# Reshaping a minibinder's interface with a Vibrio GrlR family protein

The target, a GrlR family regulatory protein from Vibrio or possibly one domain of it: MKEGIYQVSFLSSQCICGQGILVIKDGSVNGGDSGFIYSGKLYDRQGKCHVELMVKQWNERAESIFGAIDQFQLTLEANRVGDDHFTATGCIFNWPQARLTIEGQYLAQAA

The starting minibinder, 91 residues long: LLNVDESELSPEDREVLRRLRRALDEGASDEELAEIYRLVGKATGKPRKLERMLKAAMKKNLSPAEKRNIIEILMFAFLQAMSREIARRHQ

Modelled complex:
């Protein structure tokens, strides 16, 4: 996965549920939006890129459908789509029916 | 799912869980969704926040799929709050 600063969109199966910023550097993933912070790790397991991402609400006034949840963990499998785009799909930990997709678009080099 | 023992829930909280499960299985009217928002808000200690979220949701013409996504998130929030409350009782 190319290191950098990404614009990310969180999607359920039928709609875009939120947008934020994500920084990928040194195997770490960190970011946030107006309601949540994200932190986690990328790692290779069995030849696949896996992401474990903790999502934690910092802003009580968040307008996301996820605003009812103080924090949750995402377990995702990431795939590159060309040089400047990725998708990651998976679910909320302990809730496999809650499927999410994250789409990322490269914006800038990380410092 | 979260590890929630239903025998530890009050009758009121069990009813919330039943409504959530029915809504996932059968879908929900706008009215039933509104009631679920309010019940989950009460159960999670965030009644103002959930009421605000309800008002925002009702401004949209929600599809059945969008309602299902909301109900799944509300179910998770409810179960997480119940799990914390049960754990607090047992230290």
């Amino acid at each position: 996965m190319k290191e950098g600063i990404y614009q990310v969109s969180f999607l359920s199966s039928q709609c875009i549920c939120g947008q934020g910023i994500l920084v990928i550097k040194d195997g770490s993933v960190n970011g946030g939006d107006s309601g949540f912070i994200y932190s986690g790790k990328l790692y290779d397991r069995q030849g696949k890129c896996h992401v474990e991402l903790m999502v934690k609400q910092w802003n009580e006034r968040a307008e996301s459908i996820f605003g009812a949840i103080d924090q949750f963990q995402l377990t995702l499998e990431a795939n590159r789509v060309g040089d400047d785009h990725f998708t990651a799909t998976g679910c909320i930990f302990n809730w496999p029916q809650a499927r999410l997709t994250i789409e990322g678009q490269y914006l800038a080099q990380a410092a | 799912l979260l590890n929630v023992d239903e025998s530890e829930l009050s009758p009121e909280d069990r009813e919330v869980l039943r409504r959530l499960r029915r809504a996932l299985d059968e879908g929900a009217s706008d009215e039933e969704l509104a009631e679920i928002y309010r019940l989950v808000g009460k159960a999670t200690g965030k009644p103002r926040k959930l009421e605000r979220m309800l008002k925002a949701a009702m401004k949209k013409n929600l599809s059945p799929a969008e309602k299902r996504n909301i109900i799944e998130i509300l179910m998770f929030a409810f179960l997480q709050a119940m799990s914390r409350e049960i754990a607090r009782r047992h230290q």

The site consists mostly of target loops. Binder helix 4 lies against a hydrophobic patch formed by target Ile65, Phe66, Ala68, Ile69, Phe72, Ile92 and Trp95, while helix 3 meets the target loop around Glu60 and Gly67. Every structure and effect on binding here is a computed judgment from a modelled interface, not a measurement.

Each variant is built on the template, the best design so far, and compared with it. Residues belong to the binder unless marked as the target's.

## 1. Arg38

Arg38, on helix 2, has no lasting contact with the target. What follows from changing arginine 38 to lysine?

Predicted binding is about the same, and the template stays. Lys38 keeps the positive charge and also stays off the target. Lys49 loses its hydrogen bond to the target Glu60 backbone, apparently at little cost.

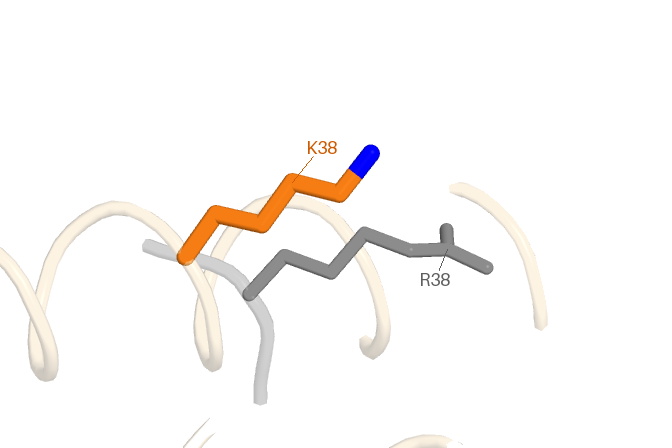
Arginine 38 to lysine, with the old side chain gray and the new one orange; target residues, blue in these close-ups, are too distant to appear. In every panel, a dashed line is a polar contact in that particular model; the discussion ignores those that don't recur across predictions.

## 2. Glu72

Glu72, on helix 4, only grazes target Trp95. How does glutamate 72 to methionine fare?

The calculation has no real preference, so the change is not kept. Met72 rests on target Ala98, and Asn69 gains hydrogen bonds to target Ser13 and the Ser12 backbone. Added contacts need not improve a design.

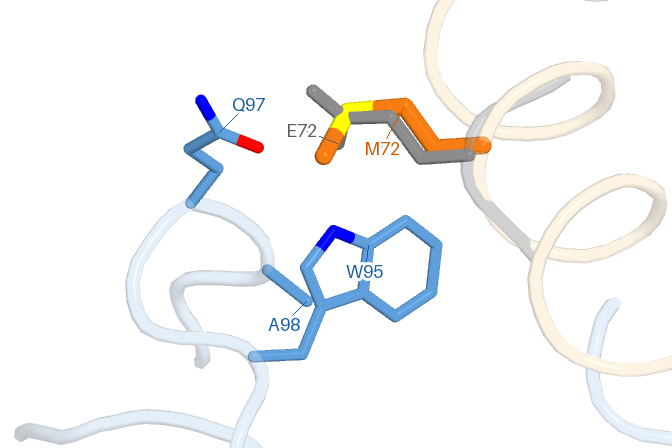
Glutamate 72 to methionine, beside target Trp95, Gln97 and Ala98.

## 3. Phe76

Phe76, on helix 4, nestles among target Ile69, Phe72, Ile92 and Trp95. What does phenylalanine 76 to tyrosine do?

It leaves predicted binding essentially level, and Phe76 stays. Tyr76 touches the same residues, suggesting that the ring does the packing and the hydroxyl is simply tolerated.

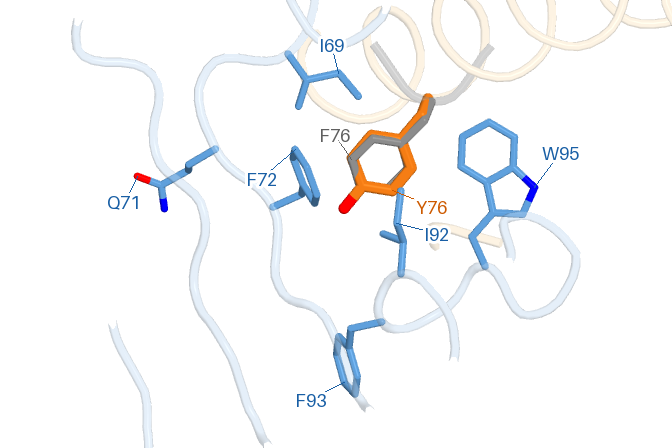
Phenylalanine 76 to tyrosine, among target Ile69, Phe72, Ile92 and Trp95.

## 4. Lys49 and Phe76

Lys49, on helix 3, hydrogen-bonds to target Gln57 and the backbone of target Glu60 and Gly67, while Phe76 sits in the hydrophobic patch. What if lysine 49 to asparagine accompanies phenylalanine 76 to leucine?

The pair is predicted to bind worse and is dropped. No reliable placement on the target emerges. Asparagine may be too short to reach lysine's partners, and leucine lacks the ring, but their effects cannot be separated.

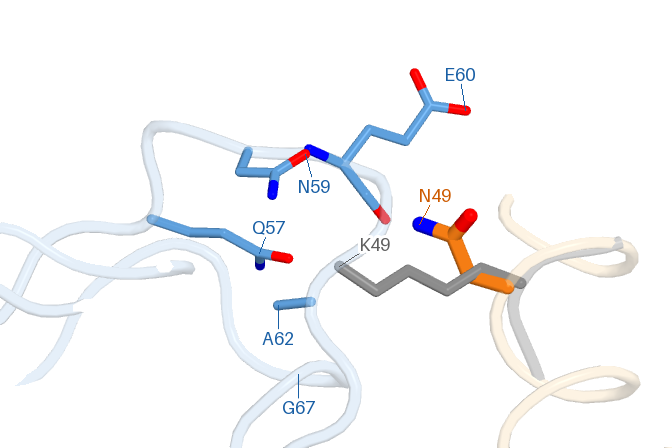
Lysine 49 to asparagine, laid onto the earlier design's pose near target Gln57, Glu60 and Gly67.

## 5. Lys46 and Ile73

Loop residue Lys46 forms a salt bridge with target Asp70, and Ile73, on helix 4, presses against target Ile65, Phe66 and Ile69. What comes of lysine 46 to histidine with isoleucine 73 to methionine?

The calculation disfavors this variant, and the template stands. Its binding geometry is uncertain. A mostly neutral histidine could forfeit the salt bridge, or the longer methionine could fit poorly.

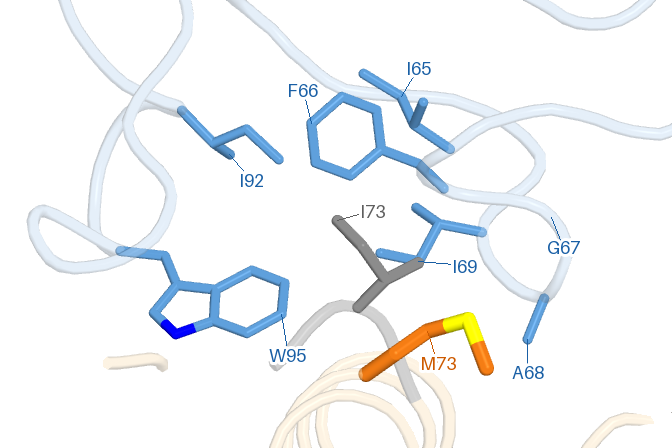
Isoleucine 73 to methionine, near target Ile65, Phe66, Ile69 and Trp95.

## 6. Glu66

Glu66, on helix 4, has no consistent target partner. Does glutamate 66 to aspartate matter?

By the model, binding is about as likely as before, so Glu66 remains. The shorter acid keeps the charge and likewise finds no partner.

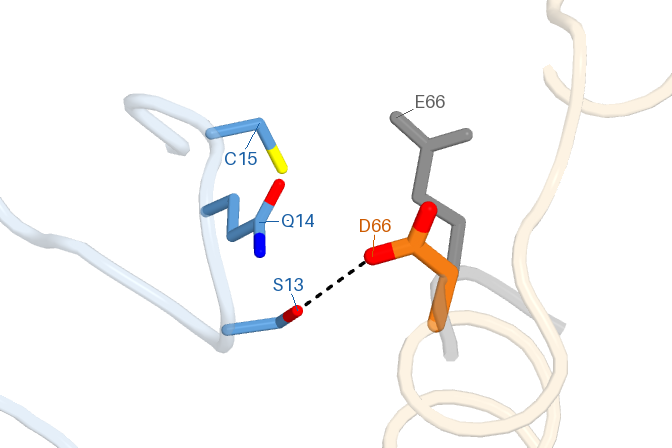
Glutamate 66 to aspartate, near target Ser13, Gln14 and Cys15.

## 7. Glu66 and Leu74

On helix 4, Glu66 makes no regular contact and Leu74 just brushes target Ala68. What happens with glutamate 66 to valine plus leucine 74 to glutamine?

This variant is predicted to bind far worse and is discarded. It cannot be placed with confidence, and the sparse original contacts do not explain the loss. Valine's low helix preference or glutamine's polarity might disturb the binder's own fold.

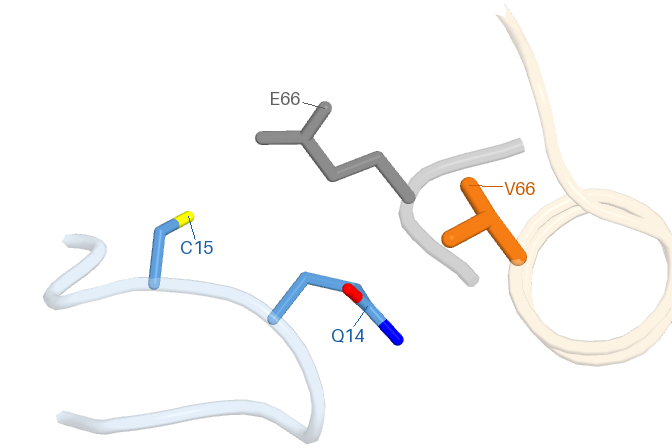
Glutamate 66 to valine, near target Gln14 and Cys15.

## 8. Ile73

Ile73 lies against target Ile65, Phe66 and Ile69. What is the effect of isoleucine 73 to valine?

The change is predicted to stabilize the complex and enters the template. Val73 keeps those partners and adds target Trp95. Being one carbon smaller, it may let the helix settle more snugly into the patch.

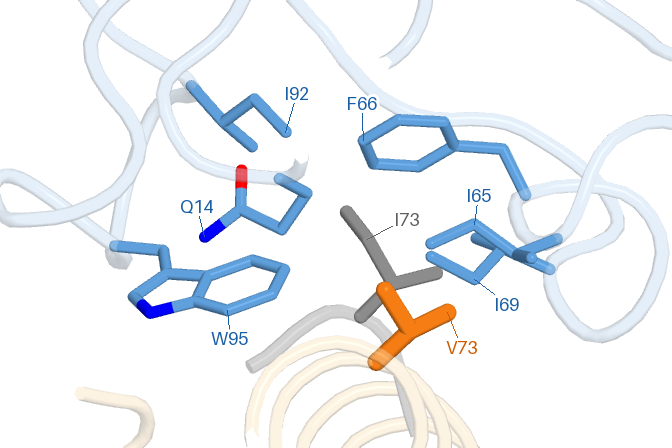
Isoleucine 73 to valine, among target Ile65, Phe66, Ile69 and Trp95.

## 9. Glu72

In this template, Glu72 hydrogen-bonds to target Gln14 and leans on target Trp95. How does glutamate 72 to threonine compare?

It is less likely to bind, by the model, and is set aside. Thr72 still meets target Trp95 but loses the hydrogen bond, and Met53 leaves target Ile65. Gains elsewhere, including a salt bridge from Arg52 to target Glu60, do not compensate. Since methionine is tolerated in the starting design, a long side chain may matter more than the bond.

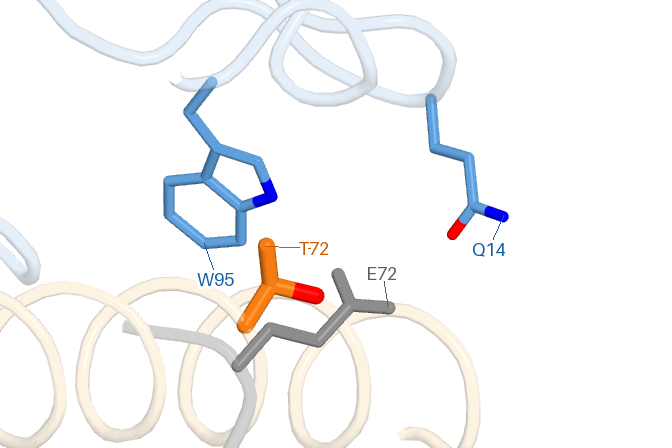
Glutamate 72 to threonine, beside target Gln14 and Trp95.

## 10. Leu74

Leu74 makes only glancing contact with target Ala68. What does leucine 74 to tyrosine bring?

Predicted binding worsens, so leucine stays. Tyr74 settles against target Ala68 while Met53 loses its contact there, suggesting that the bulky ring displaces a neighbor.

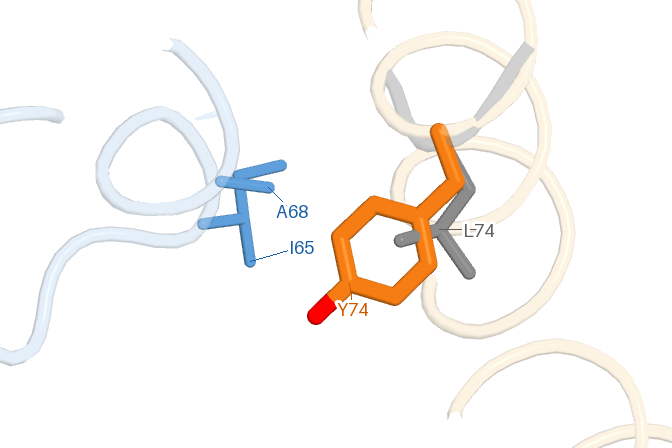
Leucine 74 to tyrosine, near target Ile65 and Ala68.

## 11. Leu1

Leu1, in the N-terminal loop, rests on target Trp95. What about leucine 1 to methionine?

The calculation favors it, and Met1 joins Val73 in the template. Met1 keeps the same partner, while Tyr37 and Ile70 gain contact with target Ile65, and Phe76 with target Asn94. The flexible side chain may allow closer seating across the interface.

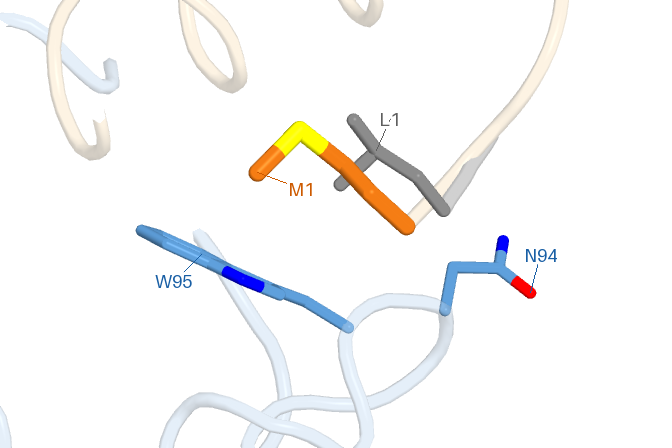
Leucine 1 to methionine, beside target Asn94 and Trp95.

## 12. Glu72

Glu72 still bonds to target Gln14 and lies against target Trp95. Where does glutamate 72 to leucine lead?

The change is predicted to destabilize the complex greatly and is rejected. Leu72 only skims target Trp95 and Gln97, and Met1 and Leu2 lose their packing on target Trp95 and Asn94, respectively. Like threonine, leucine has less reach than glutamate or methionine, and its branched shape may also unsettle the N-terminus.

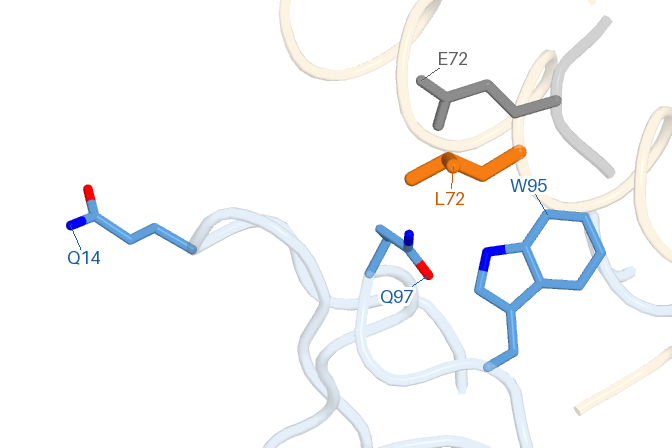
Glutamate 72 to leucine, near target Gln14, Trp95 and Gln97.

## 13. Ala77

Ala77, on helix 4, sits against target Ala68 and Ile69. How does the interface respond to alanine 77 to valine?

Worse binding is predicted, and alanine is retained. Val77 has the same partners, but Tyr37 and Ile70 leave target Ile65, and the salt bridge to target Asp70 passes from Arg84 to Lys49. Extra bulk at this close approach probably shifts the helix.

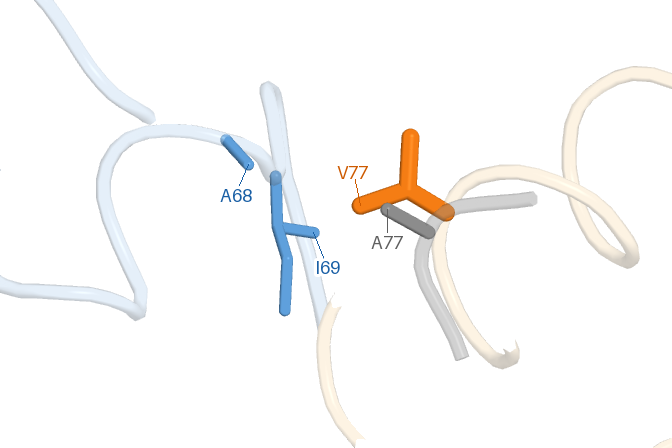
Alanine 77 to valine, against target Ala68 and Ile69.

## 14. Thr44 and Asn69

Thr44, on helix 2, has no stable target contact, while Asn69, on helix 4, touches target Gln14 and hydrogen-bonds to its backbone. What results from threonine 44 to isoleucine with asparagine 69 to phenylalanine?

The variant is more likely to bind, by the model, and both changes enter the template. Phe69 spreads across target Gln14, Ile65, Phe66 and Trp95, whereas Ile44 hardly reaches target Ala68. Burying hydrophobic surface plausibly outweighs the hydrogen bonds to target Gln14 lost from positions 69 and 72, though neither change is tested alone.

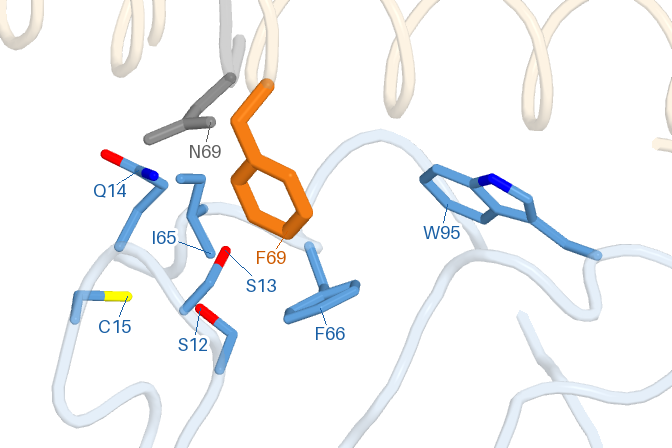
Asparagine 69 to phenylalanine, among target Gln14, Ile65, Phe66 and Trp95.

## 15. Met53

Met53, on helix 3, lies over target Gly67 and Ala68. What follows from methionine 53 to isoleucine?

It is disfavored by the calculation and is not adopted. Ile53 contacts target Glu63, Ile65 and Gly67 but not Ala68. Lys49 loses its hold on target Gly67, and Phe69 leaves target Ile65. A branched side chain may follow this loop less well than flexible methionine.

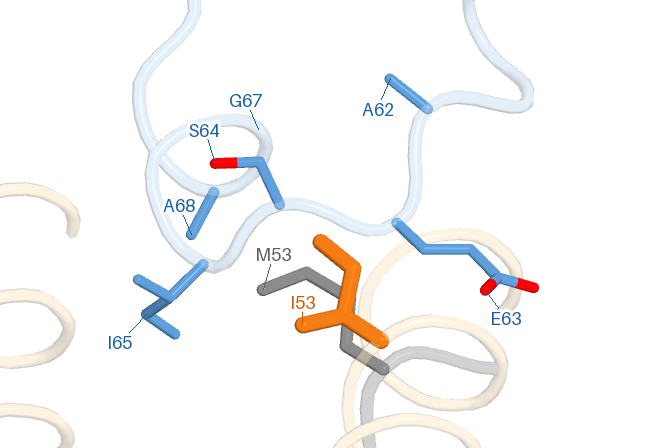
Methionine 53 to isoleucine, near target Glu63, Ile65, Gly67 and Ala68.

## 16. Ala65

Ala65, on helix 4, lightly touches target Gln14. What does alanine 65 to glutamate do?

The prediction hardly moves, and the template is unchanged. Glu65 makes equally faint contact, probably because it sits at the rim with room for a charge.

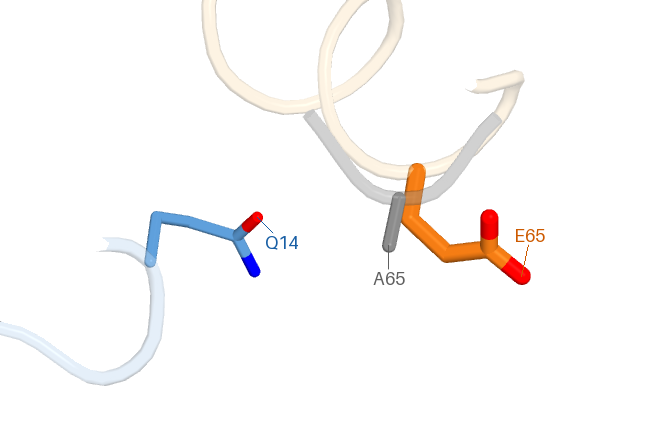
Alanine 65 to glutamate, beside target Gln14.

## 17. Phe76

Phe76 now contacts target Ile69, Ile92, Asn94 and Trp95. How does phenylalanine 76 to isoleucine fare?

The calculation strongly disfavors it, so Phe76 stays. Ile76 keeps the hydrophobic partners but loses target Asn94, as does Leu2, backbone hydrogen bond included. Arg52 also loses its bond to target Glu60. With tyrosine tolerated and leucine part of a disfavored pair, this position appears to need an aromatic ring.

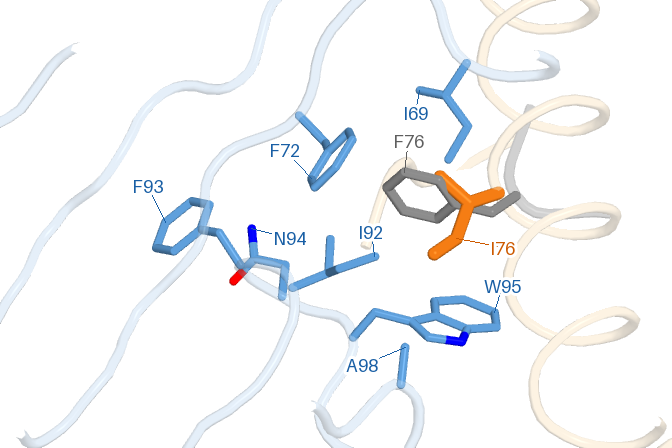
Phenylalanine 76 to isoleucine, among target Ile69, Ile92, Asn94 and Trp95.

## What the target wants

The best design is variant 14, which carries Met1, Ile44, Phe69 and Val73 and is predicted to bind far better than the start, with a confidently modelled interface.

Its sequence: MLNVDESELSPEDREVLRRLRRALDEGASDEELAEIYRLVGKAIGKPRKLERMLKAAMKKNLSPAEKRFIIEVLMFAFLQAMSREIARRHQ

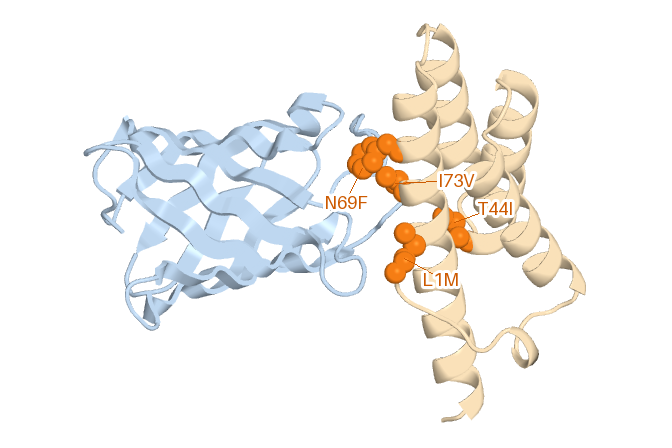
The final complex, with the target pale blue, the binder pale orange and the side chains that differ from the start as orange spheres.

The predictions favor a closely fitted hydrophobic face on helix 4: an aromatic ring at 76, compact valine at 73, small alanine at 77, and phenylalanine at 69, tested only alongside Ile44. Beside target Trp95, they prefer long, flexible side chains such as Met1 and Glu72, and Met53 suits the target loop at Gly67 and Ala68.

Polar contacts border this core in the model. Leu2, Arg52 and Gln80 bond to the target backbone at Asn94, Glu60 and Gln71, respectively, Lys49 bonds to target Gln57 and Gly67, and Arg84 pairs with target Asp70. Their individual worth is untested.

The predictions are indifferent to the single changes tried at 38, 65 and 66. They argue against removing the ring at 76, adding bulk at 74 or 77, and placing shorter, branched side chains at 53 or 72, all of which cost contacts elsewhere in the interface.